Side-chain swaps in a nanobody against a Pedobacter HPt domain

A helical surface that mixes exposed hydrophobic side chains with polar and acidic ones poses a chemical problem: a binder must cover the greasy parts without leaving polar groups stranded from water and partners. The target here, an HPt domain-containing protein from Pedobacter, presented such a site to a 117-residue nanobody.

Target sequence, possibly one domain of the protein: MPQPNSYTAPEYEYIDLSYIETLSNGDLAFEKEIVEIFIDQILEDLHLLNTNFNEGNFNQLKQSAHYMLPSISILGLENKLKTELEALDTLDAPYKILKKHVHTITMVCQKARKEAISLVHTL

Starting nanobody: EVQLVESGGGLVQPGGSLTLSCAASGFAFSRFLMAWYRQAPGKKRELVAYIYGENYTYYMKSVKGRFTISRDNAKNSVYLQMNSLRAEDTAVYYCAAGLPGESELYWGQGTLVTVSS

Backbone model:
């Protein structure tokens, strides 16, 4: 009696693999490499983002948010952080709100990084 | 209408170099991820390299250190500099374009690269 093929991949709360799967055409080595690059790069991106916010360098804060966009977009995080990223792009919010947005970006990306590490162990 | 036109393919000896170009039109070029794929006879099309934004790049393992992808947003063009070419690099090379978060890729018609003595 044939069983339906179980295609249920682990459901991630933050990362979305659909775009890297489109790019990879089934090449799992490629997918692993992209996820590994994200794991390493996102720590540097978050350090820069938080440093610029804490030092009051708001033009550089905007630039650091832009710099991280490609890596987070490849793993589908841009949609989850749209409000926060738009606020940093325009700087059109009170300081307390910008602080909350930087915190949210940091927490979401840290949780995404944990998911990415778990994913790499399954690849 | 999206159009991607590759050029620069040809016959080259092992160890040689070649630059591929891809001229793009019909979309907001600077917002797109640009990529080079290749397909050798009897094999699946595989991703060779991509560039997103200014400097966010990826290279497949077998070409890393030998190939360089770059883009010129003023000319709506993406390039693949191929150095230290090997016989296994022989393939039709395709330019591709896409937006992260969307499943559609746009494709050029391809340019043939032959690496042979």
């Amino acid at each position: 009696m044939p069983q339906p093929n179980s295609y249920t991949a682990p459901e991630y709360e933050y990362i979305d693999l659909s775009y890297i799967e489109t790019l990879s055409n089934g090449d799992l080595a490629f997918e692993k490499e992209i996820v590994e690059i994200f794991i390493d790069q996102i720590l540097e991106d978050l350090h820069l983002l938080n440093t610029n916010f804490n030092e009051g360098n708001f033009n550089q804060l905007k630039q650091s948010a832009h710099y991280m966009l490609p890596s987070i977009s490849i793993l589908g995080l841009e949609n989850k952080l749209k409000t926060e990223l738009e606020a940093l792009d325009t700087l059109d919010a009170p300081y307390k709100i910008l602080k909350k947005h930087v915190h949210t970006i940091t927490m979401v990306c840290q949780k995404a990084r944990k998911e990415a590490i778990s994913l790499v162990h399954t690849l | 209408e999206v159009q991607l036109v590759e050029s620069g393919g040809g016959l080259v000896q092992p160890g040689g170099s070649l630059t591929l170009s891809c001229a793009a039109s019909g979309f907001a070029f600077s917002r797109f991820l640009m990529a080079w794929y290749r397909q050798a006879p009897g094999k699946k099309r595989e991703l060779v390299a991509y560039i997103y934004g200014e400097n966010y790049t990826y290279y497949m393992k077998s070409v890393k250190g030998r190939f360089t992808i770059s883009r010129d947003n003023a000319k709506n063009s993406v390039y693949l500099q191929m150095n230290s070419l090997r016989a296994e690099d022989t393939a039709v090379y395709y330019c591709a374009a896409g937006l992260p978060g969307e499943s559609e890729l746009y494709w050029g018609q391809g340019t043939l690269v032959t690496v042979s003595s």

Every structure and binding outcome below was computed, not measured. Each round altered the parent, meaning the best design so far. Swaps were always in the binder, whose three variable loops are CDR1, CDR2 and CDR3. Numbering is sequential along each chain and follows no antibody scheme.

Round 1. In CDR3, Gly101 went to Ser and Ser103 to Asn. The old residues only grazed target Tyr19 and Thr22, respectively. This variant was predicted to be a stronger binder and became the parent. Ser101 made a backbone hydrogen bond to target Asn79, and Asn103 lay against target Tyr19. Elsewhere, binder Lys44 bonded to the backbone of target Asn25, and binder Tyr50 and Tyr52 reached target Ile74. A better-seated loop probably helped, though neither swap could be credited alone.

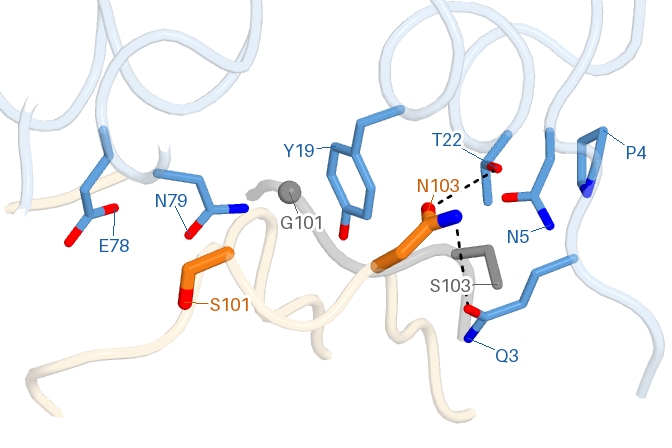
Gly101 to Ser and Ser103 to Asn near target Tyr19, Thr22, Glu78 and Asn79, with the old binder laid onto the new pose (old side chains gray, new ones orange, target residues blue). Here and below, any dashes link polar atoms that lie close in one sampled model; the text goes by what most predictions agree on, which may be fewer bonds.

Round 2. Ser101 to Pro and Asn103 to Gly replaced the residues contacting target Asn79 and Tyr19. With this pair, the nanobody was predicted to bind more loosely, and the parent stayed. Both new residues merely brushed the target. Despite some gains elsewhere, binder Leu99 lost its backbone hydrogen bond to target Tyr19, and binder Lys44 and Arg45 lost their bonds to target Asn25. Proline restricts a backbone and glycine frees it, so either may have unsettled the loop.

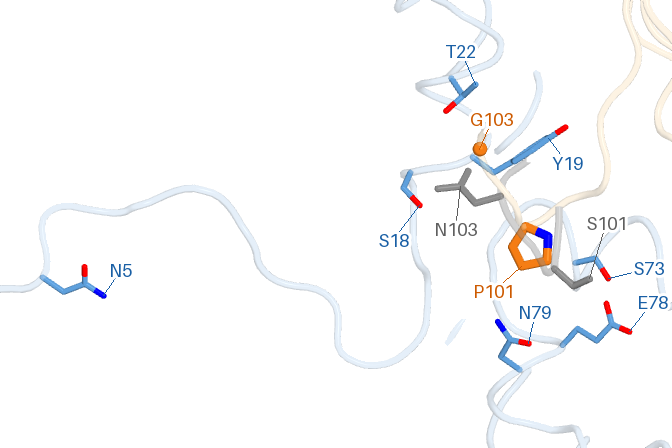
Ser101 to Pro and Asn103 to Gly, with target Tyr19, Thr22, Ser73 and Asn79.

Round 3. Tyr56 to His, in CDR2, came with Asn103 to Tyr. Tyr56 had rested on target Pro70 and Ser71, and Asn103 on target Tyr19. The swaps made for a worse predicted binder and were dropped. His56 kept the same partners, whereas Tyr103 shifted to target Ser18, and CDR3 lost contacts with target Tyr19 and Thr22. That pointed toward position 103 without clearing the histidine.

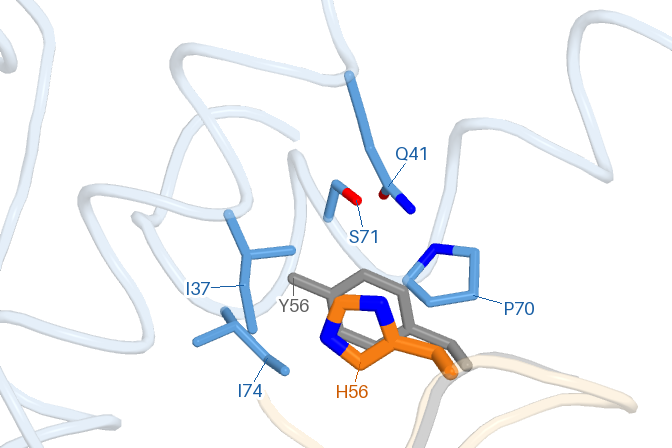
Tyr56 to His, with target Ile37, Pro70 and Ser71.

Round 4. Tyr52 to Val removed a CDR2 ring that covered target Pro70, Ser73 and Ile74. The swap greatly impaired predicted binding and was not kept. No reliable model of the complex emerged, but valine was plausibly too short to span that patch.

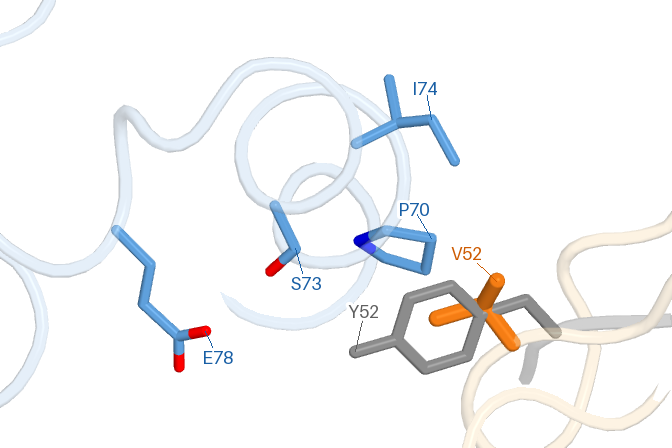
Tyr52 to Val, with target Pro70, Ser73 and Ile74.

Round 5. Tyr52 to Leu changed the same ring over target Pro70, Ser73 and Ile74. The variant was computed to be a far weaker binder, so tyrosine stayed. Leucine still met Pro70 and Ile74 but missed Ser73. Binder Ser101 lost its bond to target Asn79, while binder Arg31 gained a salt bridge to target Glu78. Hydrophobicity alone apparently could not replace a broad, flat ring.

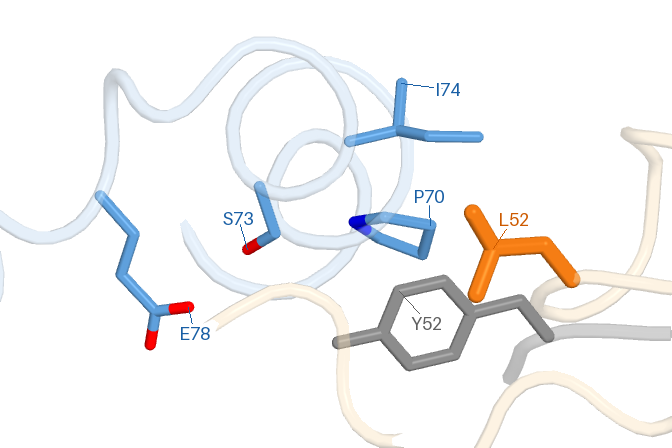
Tyr52 to Leu, with target Pro70, Ser73, Ile74 and Glu78.

Round 6. Pro100 to Ile altered a CDR3 residue nestled against target Tyr19 and Ser73. With isoleucine there, the nanobody was expected to bind far more loosely, and the parent stood. Its placement was too uncertain for contacts to be read. Proline's compact ring may have both fitted the surface and held the loop's shape.

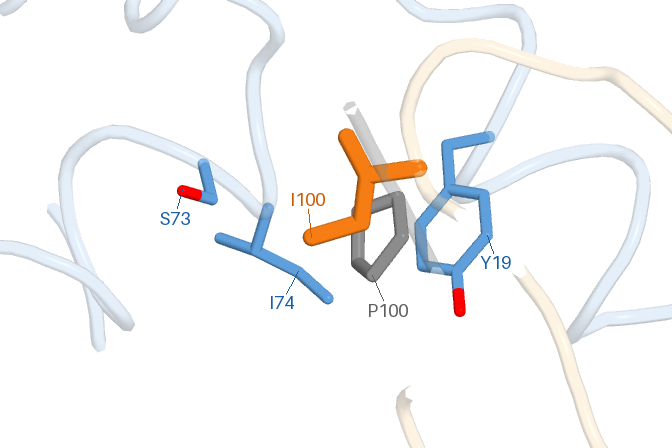
Pro100 to Ile, with target Tyr19, Ser73 and Ile74.

Round 7. Ser101 to Asp put a negative charge on the residue whose backbone bonded to target Asn79. It made for a far worse predicted binder and was discarded. The complex could not be modelled with confidence. Repulsion from nearby target Glu78 was one possible cause, and the extra bulk another.

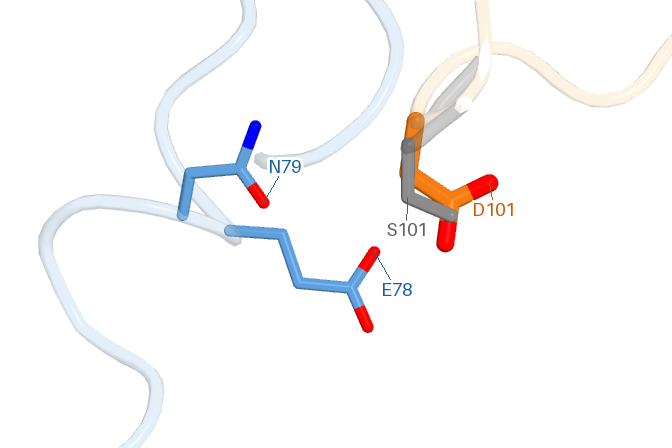
Ser101 to Asp, with target Glu78 and Asn79.

Round 8. Asn103 to Leu exchanged the amide lying on target Tyr19 for a hydrocarbon of similar size. In this binder, the swap impaired predicted binding, and asparagine was retained. Leu103 settled on target Ser18, as tyrosine had, and the backbone bonds from binder Leu99 and Ser101 disappeared. Asparagine's polar end may have helped orient this stretch toward Tyr19.

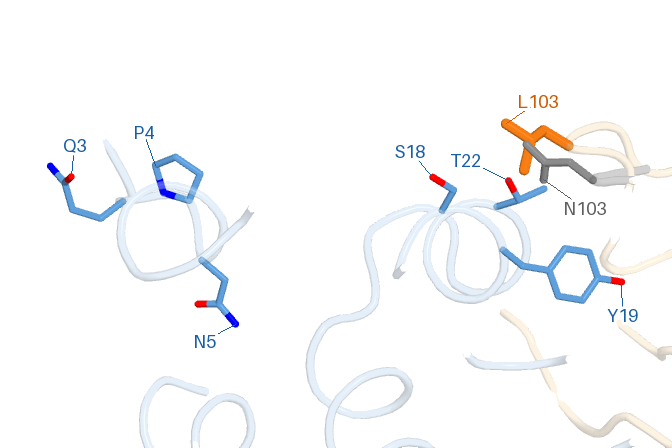
Asn103 to Leu, with target Ser18, Tyr19 and Thr22.

Round 9. Tyr52 to Arg was paired with Tyr58 to Asp. The first ring had covered target Pro70, Ser73 and Ile74, and the second target Phe30, Glu33 and Ile34. The variant was predicted to be a much weaker binder and was set aside. It yielded no trustworthy bound arrangement. Charges on largely nonpolar patches were probably costly, but the round could not apportion the loss.

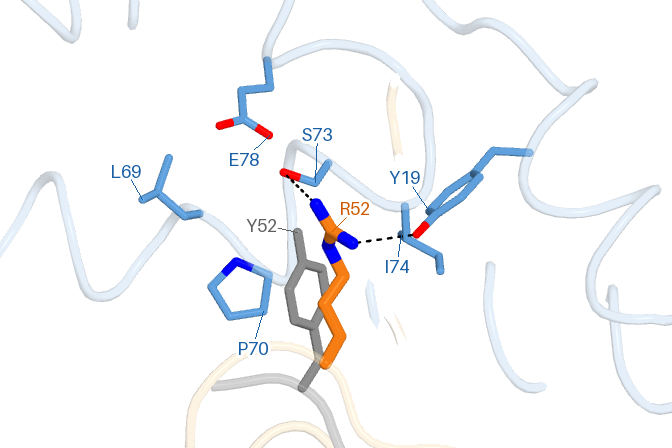
Tyr52 to Arg, with target Pro70, Ser73, Ile74 and Glu78.

Round 10. Ser101 to Arg placed a long, positive side chain at the backbone contact with target Asn79. This nanobody was modelled as binding much more loosely, so serine remained. Arg101 did form a salt bridge with target Glu78. Since both charges had fared badly here, size seemed a better explanation than charge, and an attractive ion pair was no guarantee of improvement.

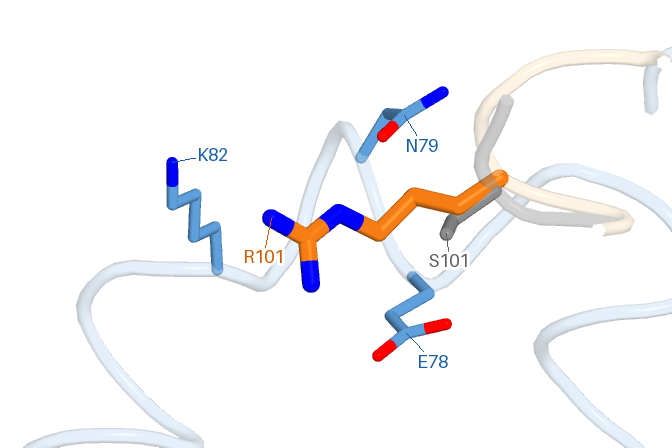
Ser101 to Arg, with target Glu78, Asn79 and Lys82.

Round 11. Arg31 to Glu and Phe32 to Tyr changed CDR1 residues that had no lasting contact with the target. They made for an essentially unchanged binder in the predictions and were not carried forward. Neither new residue engaged the target, which likely explained why even a charge reversal was tolerated.

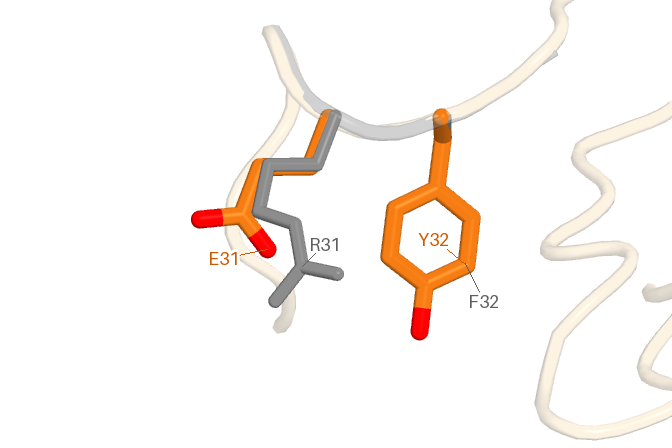
Arg31 to Glu and Phe32 to Tyr, with no target residue near enough to draw.

Round 12. Ser101 to Tyr introduced an aromatic ring where the backbone bonded to target Asn79. The swap severely impaired computed binding and was rejected. No dependable complex was obtained. Following aspartate and arginine, this neutral replacement strengthened the inference that the position needed something small.

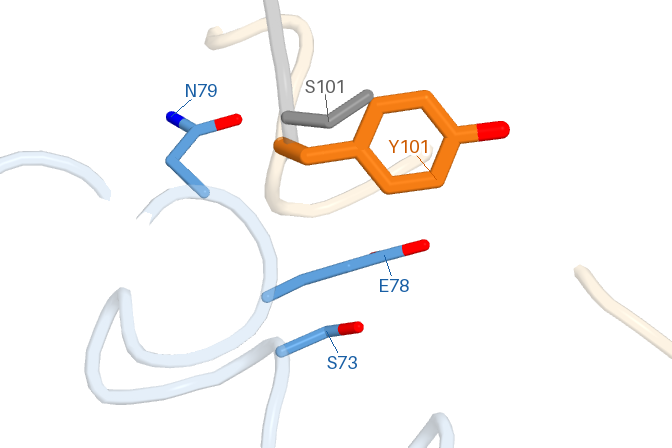
Ser101 to Tyr, with target Ser73, Glu78 and Asn79.

Round 13. Ala28 to Thr accompanied Tyr52 to Leu. Ala28, in CDR1, had no steady partner, while Tyr52 lay over target Pro70, Ser73 and Ile74. The variant was a far weaker predicted binder, leaving the parent in place. Thr28 found no partner either, Leu52 again missed Ser73, and hydrogen bonds to target Asn25 and Asn79 were lost. Given round 5, leucine was probably sufficient to explain the drop.

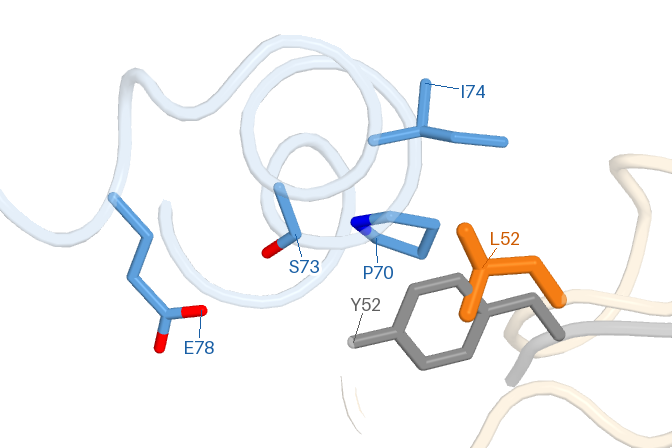
Tyr52 to Leu, with target Pro70, Ser73 and Ile74.

Round 14. Pro100 to Met substituted a flexible chain for the ring against target Tyr19 and Ser73. With methionine, the nanobody was predicted to bind far more loosely, and proline was kept. No convincing placement was found. Both a branched and an unbranched hydrophobe had now fallen short, suggesting that proline's particular geometry mattered.

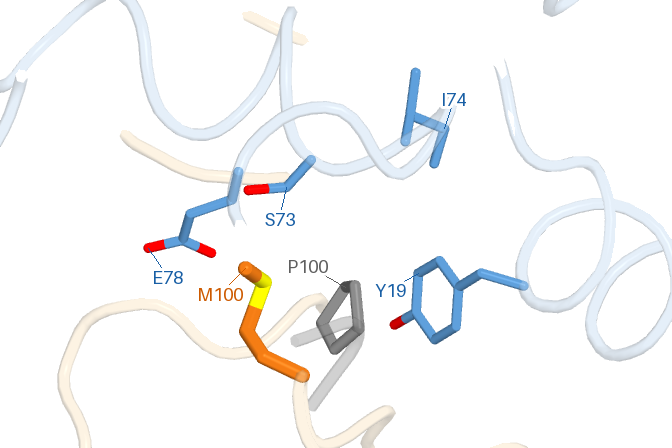
Pro100 to Met, with target Tyr19, Ser73 and Ile74.

Round 15. Tyr58 to Gly deleted the CDR2 side chain lying on target Phe30, Glu33 and Ile34. It made for a better predicted binder, which became the parent. Gly58 only skimmed target Phe30 and Ile37, but binder Met60 now met Phe30, and binder Leu47 and Tyr50 closed onto target Leu23. Removing the ring may have let these neighbours settle closer. Binder Tyr52 lost target Ile74, and the backbone bonds from binder Leu99 and Ser101 also went, so those bonds were apparently dispensable.

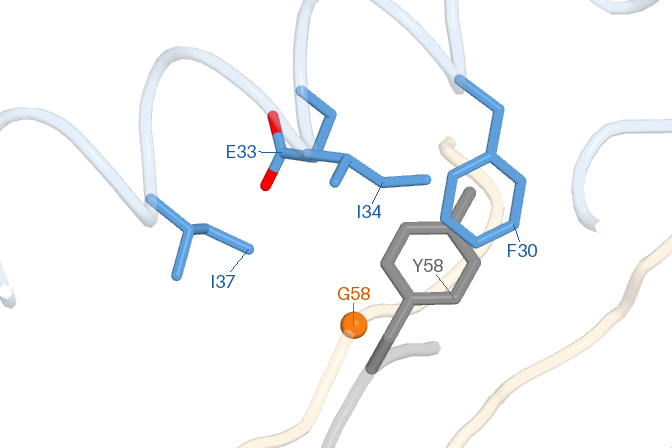
Tyr58 to Gly, with target Phe30, Glu33, Ile34 and Ile37.

Round 16. Thr57 to Tyr enlarged a CDR2 residue that only grazed target Ile37. The swap improved predicted binding and was carried forward. Tyr57 likewise hardly met Ile37, so its own contacts did not explain the gain. Nearby, binder Glu54 reached target Tyr67, binder Asn55 hydrogen-bonded to target Gln41, and target Ile74 passed from binder Tyr50 to Tyr52. The effect may have been indirect, through the loop's conformation.

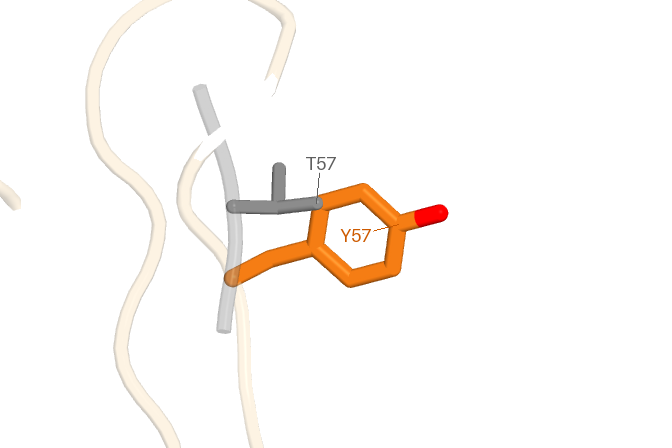
Thr57 to Tyr, with no target residue near enough to draw.

Round 17. Tyr52 to Arg, on its own, replaced the ring now resting on target Pro70 and Ile74. The variant was predicted to be a far weaker binder, and the parent was retained. Its bound position could not be established. As with valine and leucine, losing the aromatic face was the likely cause, perhaps compounded here by a charge against nonpolar residues.

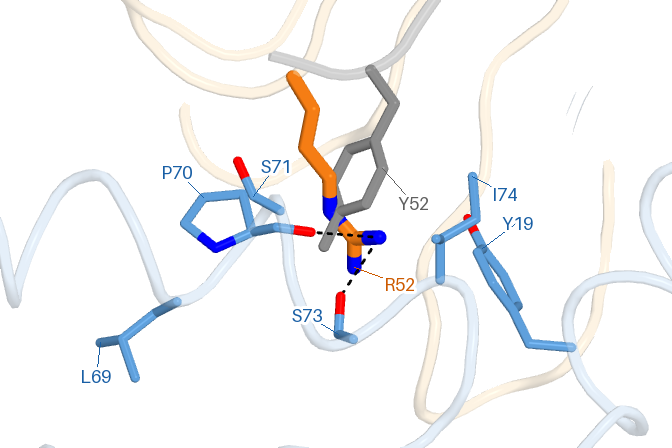
Tyr52 to Arg, with target Tyr19, Pro70, Ser73 and Ile74.

The best design overall came from round 16 and carried Thr57 to Tyr, Tyr58 to Gly, Gly101 to Ser and Ser103 to Asn. It was predicted to bind far better than the start, with a confidently modelled interface.

Final nanobody: EVQLVESGGGLVQPGGSLTLSCAASGFAFSRFLMAWYRQAPGKKRELVAYIYGENYYGYMKSVKGRFTISRDNAKNSVYLQMNSLRAEDTAVYYCAAGLPSENELYWGQGTLVTVSS

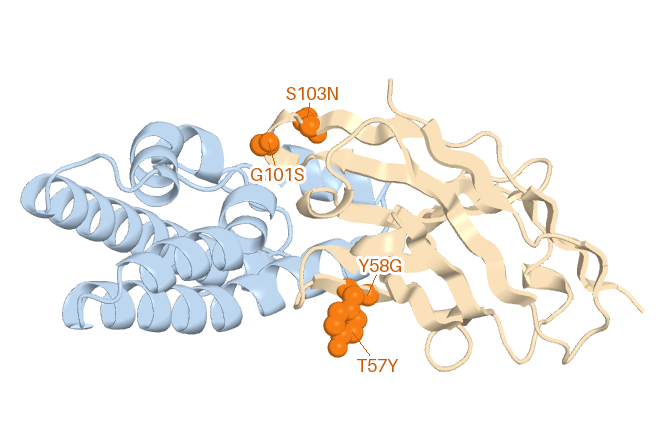
The whole final complex, with the target pale blue, the binder pale orange and side chains that differ from the start as orange spheres.

The predictions favored close hydrophobic coverage edged with polar contacts. Binder Leu33, Tyr37, Leu47, Tyr50 and Met60 together covered target Leu23, Phe30 and Ile34, while binder Tyr52 and Tyr56 covered the region around target Pro70 and Ile74. Binder Lys44 and Arg45 bonded to target Asn25, binder Asn55 to target Gln41 and Tyr67, and binder Lys64 formed a salt bridge with target Glu33. Most of these positions were never varied.

Among the binder positions tested, the predictions favored tyrosine's ring at 52, proline at 100, a small residue such as serine at 101 beside target Glu78, and asparagine at 103 against target Tyr19 and Thr22. They also preferred glycine to tyrosine at 58 and, with that glycine present, tyrosine at 57. They argued against aliphatic or charged replacements at 52, other hydrophobes at 100, leucine at 103, and larger side chains at 101, even one offering a salt bridge.